We began with an antibody Fv directed at a contact-dependent growth inhibition system immunity protein from an unclassified Curtobacterium. Nothing was measured in the laboratory: every structure and binding effect was a computational prediction.

The target: MKPSLERLRELGALAPHVYDFLAAYFNYDWDLDYADAESLYADSLDRLRPTARDQYVAEARLLERELPDDESVLEYIYWVGAAIDFEGDFGVSPVEWLRGLVERLEHPRPLPSDHRESSSG

The starting design: VH: QVQLQQSGPRLVRPSQTLSLTCAISGDSVSSKRILWSWIRQSPSRGLEWLGRTLYRNSWQNKYAVSVESRITVNPDTSRNQFTLQLNSVTPEDTALYYCARSPIGPIYDYGFDYWGQGTLVTVSS VL: QSALTQPASVSGSPGQSITISCTGTSSDVGYSFILHWYQQHPDKAPKVLLYEVDYRPSGVSSRFSGSKSGNTASLTISGLQAEDQADYHCQSLALPFQEVFGGGTKLTVL

Co-folded model of the target and the binder:
């Protein structure tokens, strides 16, 4: 099902942090900065703090519910302008890519160390 | 190291266009994952975000709802700067205008970490 | 007016603790992890004091701390000093894609 432009704008507004992540990290030249999508995720999604992670998960789950097929995911990613080659970069379909995004957000890879201080200390 | 130097007129007549320039040193206007913004401040409204530009394979802009019909933010990579254009100004647009930088990303959002020196713009006949 | 509500002024004596509130809605302060505090001395641009609720940039005193509950965030300054006299602004992200600030709080050190 192909969402309207108005619907795509509405979804972007309901998931603004995922929108900004996709737009900023999957820019046209992203594969000059990162060897592969795994290294991009390791430098970004795996490093989210718990409060931010919960919010990204909620937004990504919203997108997964509202973009149920390959066409709708593809149209959303085109509208965002993210330079994602689903098969080439991830080896999956658009829907499987979105499911994988949710899964990576829910189950990040371990970090080598924490380097940011909190005012609570 | 990063510095934002503002320039532009301080007096603008009602109905004209306000144009301000923010020149960047120590960074690039096309830096990935950096938002370049315009913010203004007045005694009655405090700080008010106006809009921002983000470079990817093309420029993506977002604007405050209150001004979105009148505002344009224009990056210029050859001069390493970005400009504010606010059309059809009224005396309510009188304010101290700042440009500012904000890194974005899922790891950290540092807020507006570098600001220009400010330009007081008066809209008056 | 401002999208986020702060008290117009607060005051305290040296050595005391004070708290500045920032109240929004479930679509900004209550939603987004983006919650920043700025300190602004007279005739200067604002300067990031705390980011993402309670994280301090390098060089910011541990006397400054932040918290958030529901739609309200708080900046706490302990061991108040004369140089803390300034304006304080909160900032969040309002759906959709709107950066929003509080009206600002003038802190007077008595």
């Amino acid at each position: 099902m192909k969402p309207s432009l108005e619907r795509l704008r509405e979804l972007g507004a309901l998931a603004p942090h995922v929108y900004d992540f996709l737009a900023a990290y999957f820019n046209y030249d992203w594969d000059l900065d990162y060897a592969d999508a795994e290294s991009l995720y390791a430098d970004s999604l795996d490093r989210l703090r718990p409060t931010a992670r919960d919010q990204y998960v909620a937004e990504a789950r919203l997108l997964e519910r509202e973009l149920p097929d390959d066409e709708s995911v593809l149209e959303y990613i085109y509208w965002v302008g993210a330079a994602i080659d689903f098969e080439g970069d991830f080896g999956v379909s658009p829907v499987e890519w979105l499911r994988g995004l949710v899964e990576r957000l829910e189950h990040p890879r371990p970090l080598p160390s924490d380097h940011r201080e909190s005012s609570s200390g | 190291q990063v510095q934002l130097q503002q320039s532009g007129p301080r007096l603008v007549r009602p109905s004209q266009t306000l144009s301000l320039t923010c020149a960047i040193s120590g960074d690039s206007v096309s830096s990935k994952r950096i938002l370049w913004s315009w913010i203004r401040q007045s005694p009655s409204r405090g700080l008010e975000w106006l809009g921002r530009t983000l470079y990817r394979n093309s420029w993506q802009n977002k604007y405050a709802v209150s001004v979105e019909s009148r505002i344009t933010v224009n990056p210029d990579t050859s001069r390493n700067q970005f400009t504010l254009q606010l059309n059809s100004v009224t005396p309510e647009d009188t304010a101290l205008y700042y440009c500012a930088r904000s890194p974005i990303g899922p790891i950290y959002d540092y807020g507006f970490d570098y600001w220009g020196q400010g330009t007081l713009v008066t809209v008056s006949s | 007016q401002s999208a986020l509500t702060q008290p117009a002024s607060v005051s305290g004596s040296p050595g005391q603790s004070i708290t500045i509130s920032c109240t929004g809605t479930s679509s900004d302060v209550g939603y987004s992890f983006i919650l920043h505090w700025y300190q602004q001395h007279p005739d200067k641009a604002p300067k990031v004091l705390l980011y993402e609720v309670d994280y301090r940039p390098s060089g910011v005193s541990s006397r400054f701390s932040g918290s958030k509950s529901g739609n309200t965030a708080s900046l706490t300054i302990s061991g108040l000093q004369a140089e803390d006299q300034a304006d304080y602004h909160c900032q969040s992200l309002a759906l959709p894609f709107q950066e929003v600030f509080g009206g600002g709080t003038k802190l007077t050190v008595l």

I will prefix the antibody's heavy and light chain residues with H: and L:, leave target residues bare, and number each chain sequentially.

The antibody sat across a largely helical surface. From CDR-H3, H:P106 nestled among F21, Y25, S44, L48 and Y56, while H:K32 and H:R52 formed salt bridges with D33 and D20, respectively. On the light chain, CDR-L3 lay along the stretch from G12 to Y19, CDR-L1 met H17 and Q55, and CDR-L2 reached R49 and the target's C-terminal tail. Each candidate was compared with the template, meaning the best design up to that point.

## Candidate 1: CDR-L1 and CDR-L3

We opened with L:I34Q/L:P96F/L:F97T. The isoleucine had grazed H17, the proline had rested on A13, and the phenylalanine had covered G12, A13, P16 and Y19. This candidate ranked worse. It could not be placed reliably on the target, so there were no contacts to explain why.

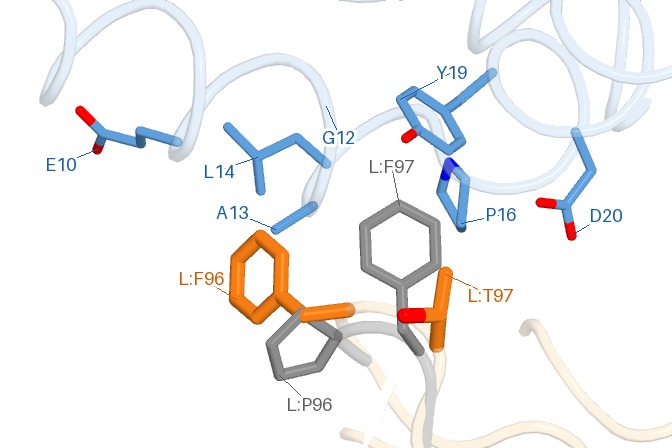
L:F97T/L:P96F is laid onto the template's pose near G12, A13, P16 and Y19, with old side chains gray, new ones orange and target residues blue. In every panel, a dashed line is a polar contact in that particular model; the text counts only contacts that most of the models share.

## Candidate 2: A CDR-H1 arginine

H:R33S shortened a side chain that lay against A24 and Y25. Predicted binding hardly changed, and the template stayed. Serine only brushed A24, and the H:R52 salt bridge with D20 disappeared, suggesting some tolerance for lost contacts here.

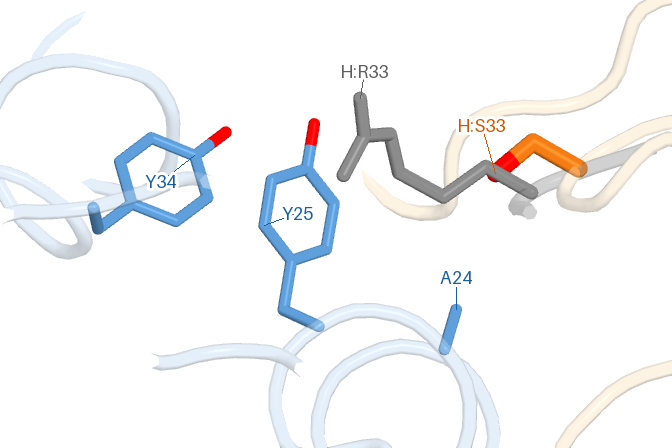
H:R33S is shown beside target residues A24, Y25 and Y34.

## Candidate 3: CDR-L1 and CDR-L2

L:I34F/L:D54G changed the isoleucine near H17 and an aspartate that hydrogen-bonded to S118 and, through its backbone, S119. The pair was expected to hurt binding. No dependable complex emerged, leaving the cause open, though both candidates that altered L:I34 shared this fate.

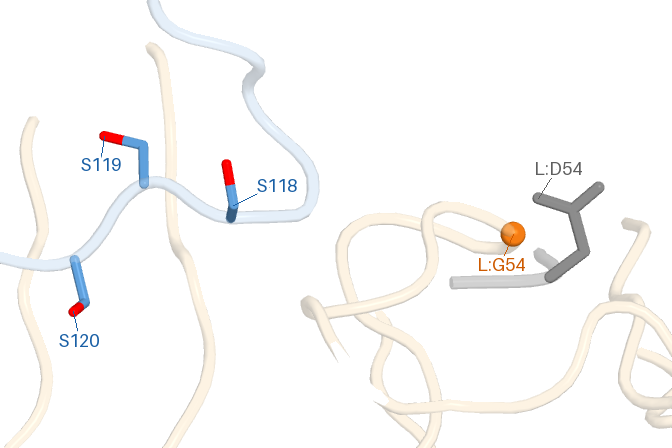
L:D54G appears with the target's S118, S119 and S120.

## Candidate 4: A CDR-L3 proline

What about L:P96G, which removed the ring resting on A13? The modelled interface improved, and this became the template. Glycine made a backbone-to-backbone hydrogen bond with A13, and neighbouring L:L95 gained contact with L14. Unlike proline, glycine has an amide hydrogen and a flexible backbone, which probably let the loop fit the helix more closely.

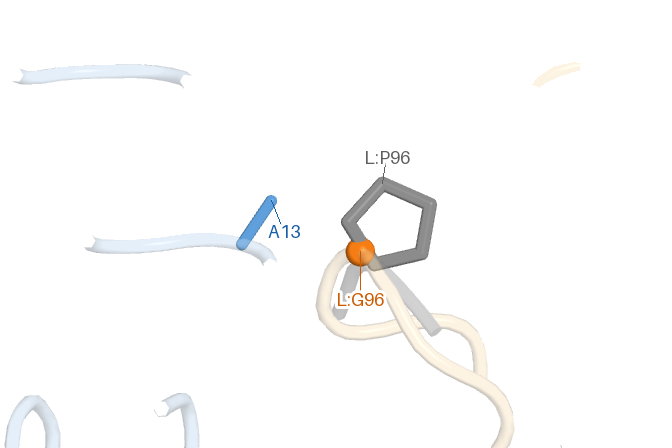
L:P96G is shown next to target residue A13.

## Candidate 5: A CDR-H3 isoleucine

H:I107P replaced an isoleucine that leaned on R47. The candidate was predicted to bind more tightly and was carried forward. Proline kept that contact, the H:P106 backbone gained a hydrogen bond to Y25, and H:Y108 met R49, although CDR-L1 lost hydrogen bonds. Consecutive prolines may have held the loop in a shape suited to this surface.

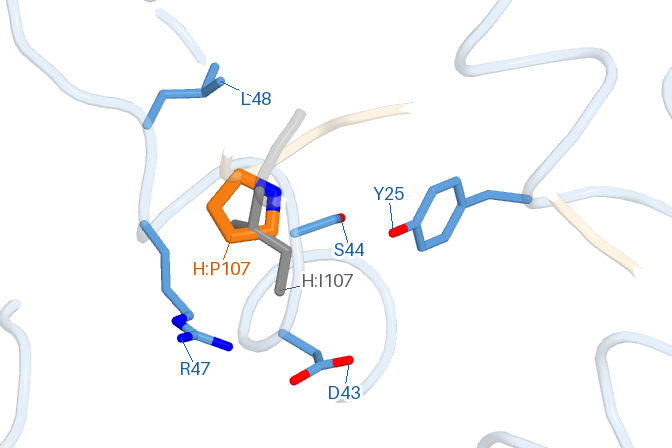
H:I107P appears among the target's Y25, S44, R47 and L48.

## Candidate 6: CDR-H2 and CDR-L1

Next came H:L54F/H:S58F/L:F33L. The leucine had skimmed A23, the serine had no lasting contact, and the phenylalanine had touched H17, A52, Q55 and Y56. The combination ranked better and became the template.

H:F54 now covered A23 and A24, H:F58 grazed Y28, and L:L33 lay against D54 and Q55, keeping a backbone hydrogen bond to Q55. New hydrogen bonds joined H:N57 to D29, H:G105 to Y56 and L:S32 to H17. Small alanines plausibly left room for a broad aromatic ring, but no mutation could be credited individually.

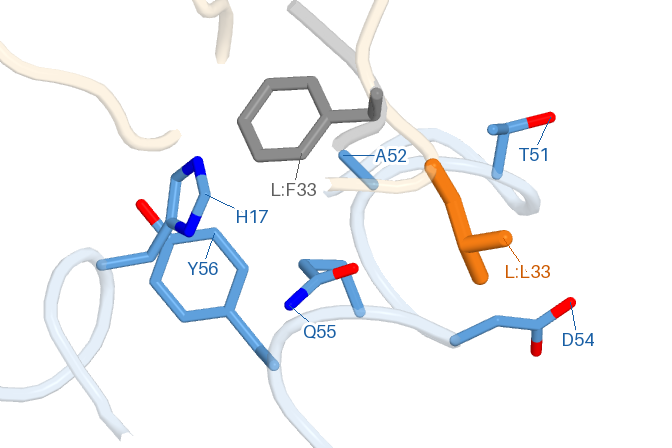
L:F33L is shown with target residues H17, A52, D54, Q55 and Y56.

## Candidate 7: A pair of phenylalanines

H:F58L/L:F97P replaced the ring brushing Y28 and the ring spanning G12, P16 and Y19. The modelled interface deteriorated sharply. Leucine made no stable contact, proline reached only P16, and H:N57 lost its hydrogen bonds to Y28 and D29. Reduced coverage at either site could have been responsible.

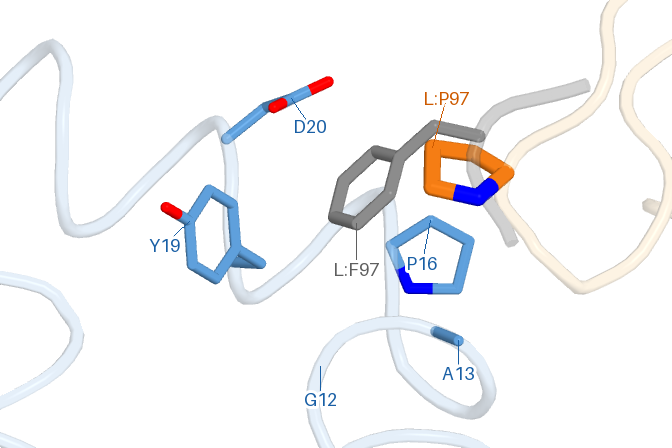
L:F97P appears beside the target's G12, P16 and Y19.

## Candidate 8: Across both chains

In H:Q60N/H:Y108P/L:E99L, the glutamine had touched and hydrogen-bonded to Y19, the tyrosine had leaned on R49, and the glutamate had no regular target partner. The set was predicted to impair binding. Asparagine kept the hydrogen bond, but neither proline nor leucine engaged the target. Although H:Y110 gained D20, H:G105 lost Y56 and H:P106 lost F21, hinting at an unfavorable shift of CDR-H3.

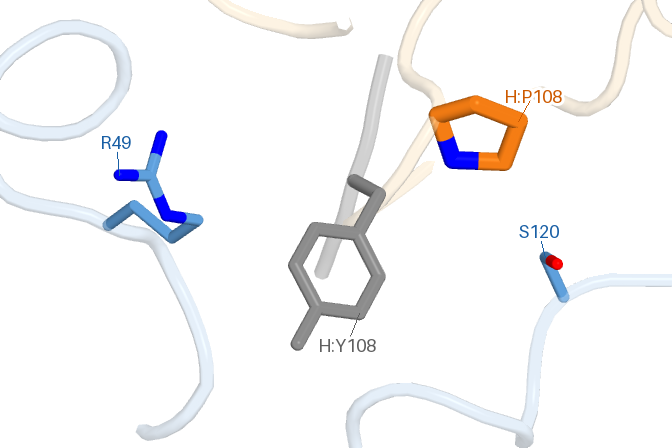
H:Y108P is shown with target residues R49 and S120.

## Candidate 9: CDR-H2 and CDR-L3

H:R56Y/L:Q98E changed an arginine that touched A23 and hydrogen-bonded to the V80 and G81 backbone, plus a glutamine without persistent contacts. The ranking was about the same, so the template stood. Tyrosine settled against D20, A23 and A24, while H:R52 and H:F54 lost their contacts with those residues, apparently an even trade.

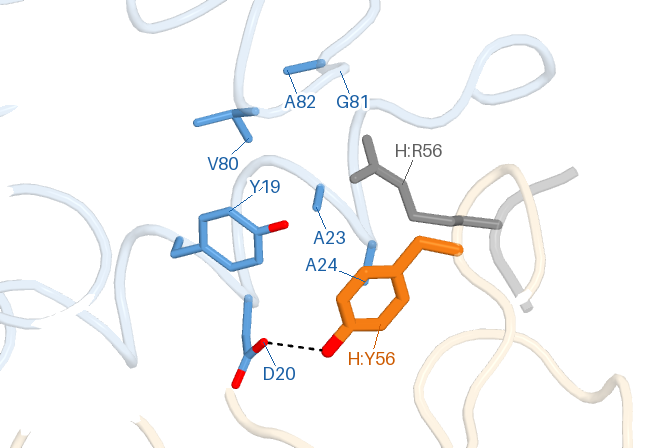
H:R56Y appears with the target's D20, A23, A24, V80 and G81.

## Candidate 10: CDR-H3 and CDR-L2

Now consider H:G105M/H:P106W/L:E52L. The glycine backbone had bonded to Y56, the proline had sat among F21, S44, L48 and Y56, and the glutamate had paired with R49. This candidate ranked far worse and yielded no trustworthy placement. Crowding at CDR-H3 and removal of the salt bridge were both plausible causes.

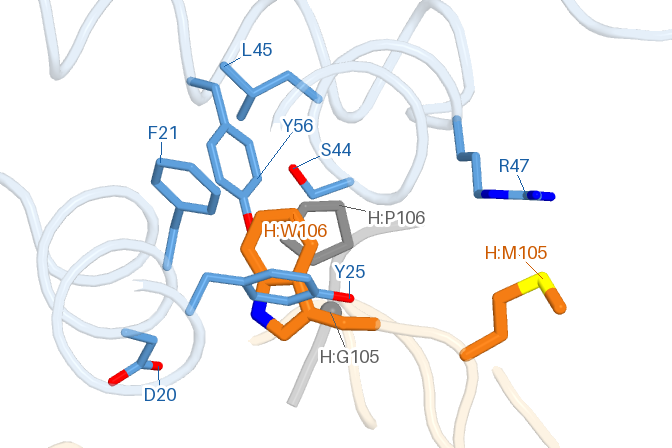
H:G105M/H:P106W is shown among target residues F21, Y25, S44 and Y56.

## Candidate 11: Aromatic to aliphatic

L:F97L changed only the ring over G12, P16 and Y19. The result was predicted to bind much more weakly. Leucine retained P16 and Y19 but no longer reached G12. Hydrophobicity alone seemed insufficient: this stretch probably needed the broad aromatic face, consistent with the earlier candidates carrying threonine or proline here.

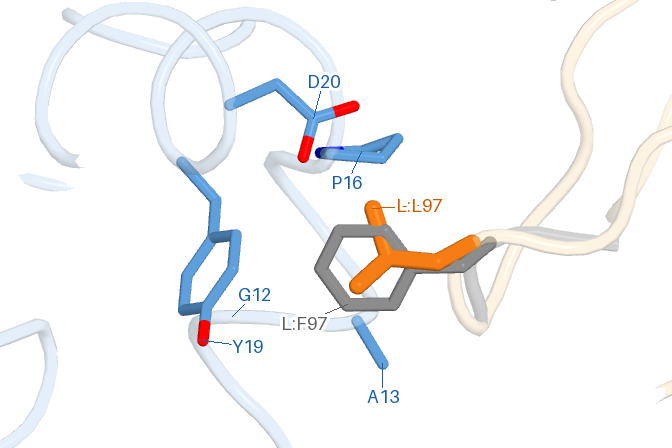
L:F97L appears alongside the target's G12, P16 and Y19.

## Candidate 12: A CDR-L2 tyrosine

L:Y55E put an acid in place of a tyrosine resting on R49. It was expected neither to help nor to hurt, and was not kept. Glutamate formed a salt bridge with R49, but L:E52 lost its packing there and CDR-H2 lost hydrogen bonds, perhaps cancelling the gain.

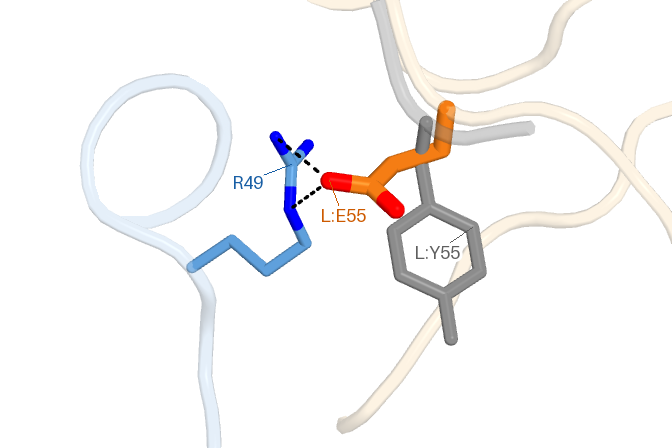
L:Y55E is shown beside target residue R49.

## Candidate 13: Within CDR-H2

H:R56Y/H:Q60N revisited the arginine contacting A23, V80 and G81 and the glutamine on Y19. Predicted binding held roughly level, leaving the template in place. This time tyrosine touched A23 and G81 and bonded to the V80 backbone, while asparagine bonded to Y19. Both seemed adequate stand-ins, even though H:N57 lost D29.

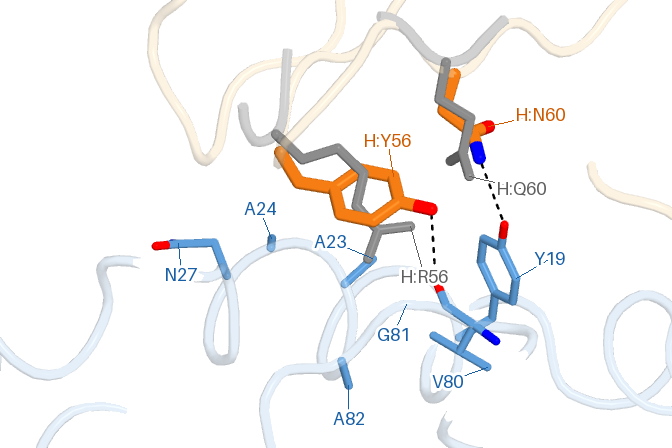
H:R56Y/H:Q60N appears with the target's Y19, A23, V80 and G81.

## Candidate 14: Lysine in each chain

Before H:R33K/L:E52K, the arginine had touched A24 and Y25 and formed a salt bridge with D33, while the glutamate had formed one with R49. The pair was predicted to impair binding severely. No reliable arrangement was found. Repulsion between L:K52 and R49 was a reasonable suspect, though the heavy chain mutation could also have contributed.

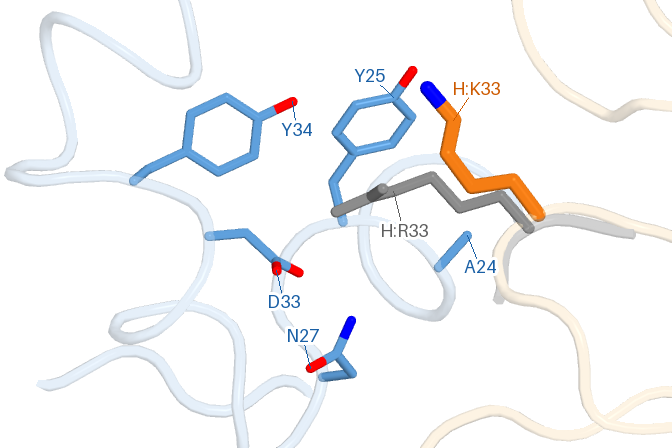
H:R33K is laid onto the template's pose near target residues A24, Y25 and D33.

## Candidate 15: CDR-H1 and CDR-H3

H:L35F/H:Y108E replaced a leucine with no sustained target contact and the tyrosine against R49. The modelled interface improved, giving us a new template. Phenylalanine reached D20, and glutamate formed salt bridges with R49 and R116, while L:D54 lost its bridge and L:E52 its backbone hydrogen bond to R49. Added packing, better charge matching or both may have outweighed those losses.

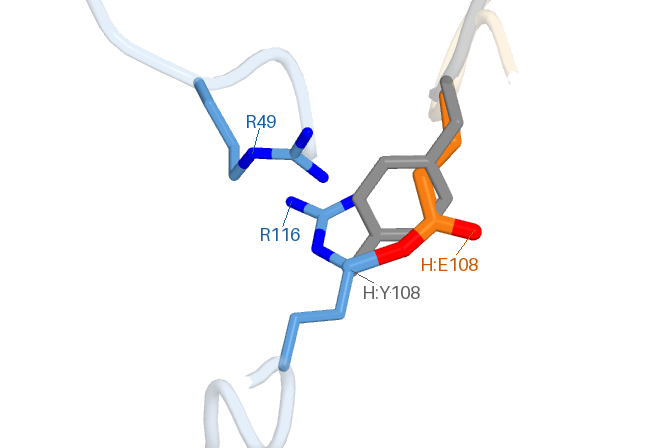
H:Y108E is shown with the target's R49 and R116.

## Candidate 16: Loops and framework

In H:R56H/L:L33S/L:Y51F, the arginine had contacted A23, V80 and G81, the leucine D54 and Q55, and the framework tyrosine R49. The candidate ranked worse. Histidine bonded to the backbone of A23 instead of V80 and G81, serine touched T51 while keeping its backbone bond to Q55, and phenylalanine only skimmed R49. H:E108 also lost its bridge to R49, so a looser hold there may have contributed.

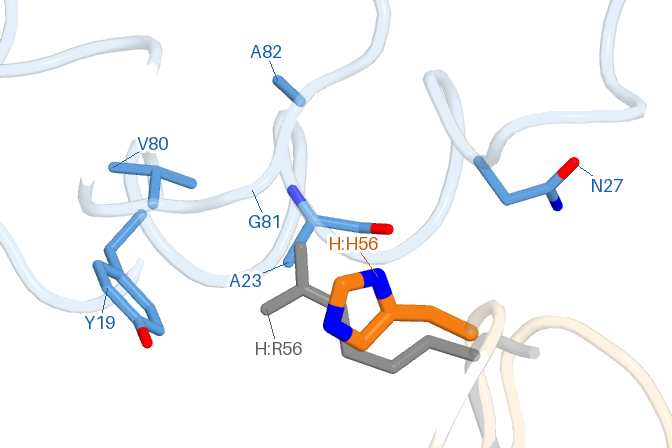
H:R56H appears beside target residues A23, V80 and G81.

## What the predictions favored

The best design overall was candidate 15, which ranked far better than the start and had a confidently modelled interface. It carried H:L35F/H:L54F/H:S58F/H:I107P/H:Y108E and L:F33L/L:P96G.

Its sequence: VH: QVQLQQSGPRLVRPSQTLSLTCAISGDSVSSKRIFWSWIRQSPSRGLEWLGRTFYRNFWQNKYAVSVESRITVNPDTSRNQFTLQLNSVTPEDTALYYCARSPIGPPEDYGFDYWGQGTLVTVSS VL: QSALTQPASVSGSPGQSITISCTGTSSDVGYSLILHWYQQHPDKAPKVLLYEVDYRPSGVSSRFSGSKSGNTASLTISGLQAEDQADYHCQSLALGFQEVFGGGTKLTVL

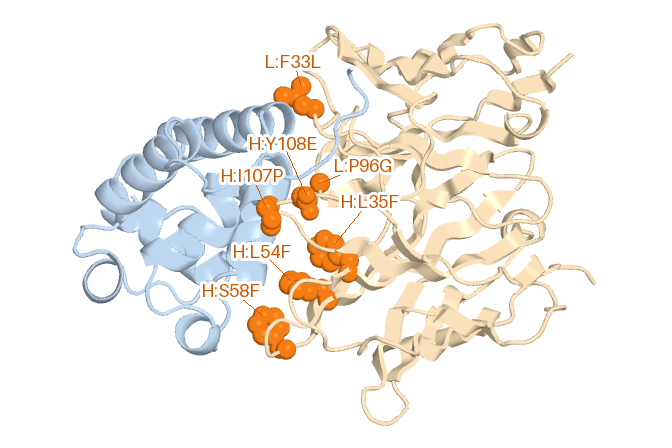
The whole final complex is shown with the target pale blue, the binder pale orange and side chains that differ from the start as orange spheres.

So what did this target want? The predictions spoke most clearly where single mutations were tested. They favored phenylalanine at L:97 across G12, P16 and Y19, glycine at L:96 for a backbone bond to A13, and proline at H:107 against R47.

With less certainty, the combined mutations favored compact H:G105 and H:P106 at the hydrophobic patch around F21 and Y56, aromatic rings at H:35 and H:54 along D20 to A24, and leucine at L:33 beside Q55. They also favored acids at L:52 and H:108 facing R49, although an acid at L:55 brought no predicted gain. H:33, H:56 and H:60 tolerated some substitution.

The predictions argued most directly against shrinking L:F97. They also cautioned against bulk at H:105 and H:106, removing or reversing the charge of L:E52, and replacing L:I34, though those changes were only ever tested alongside others.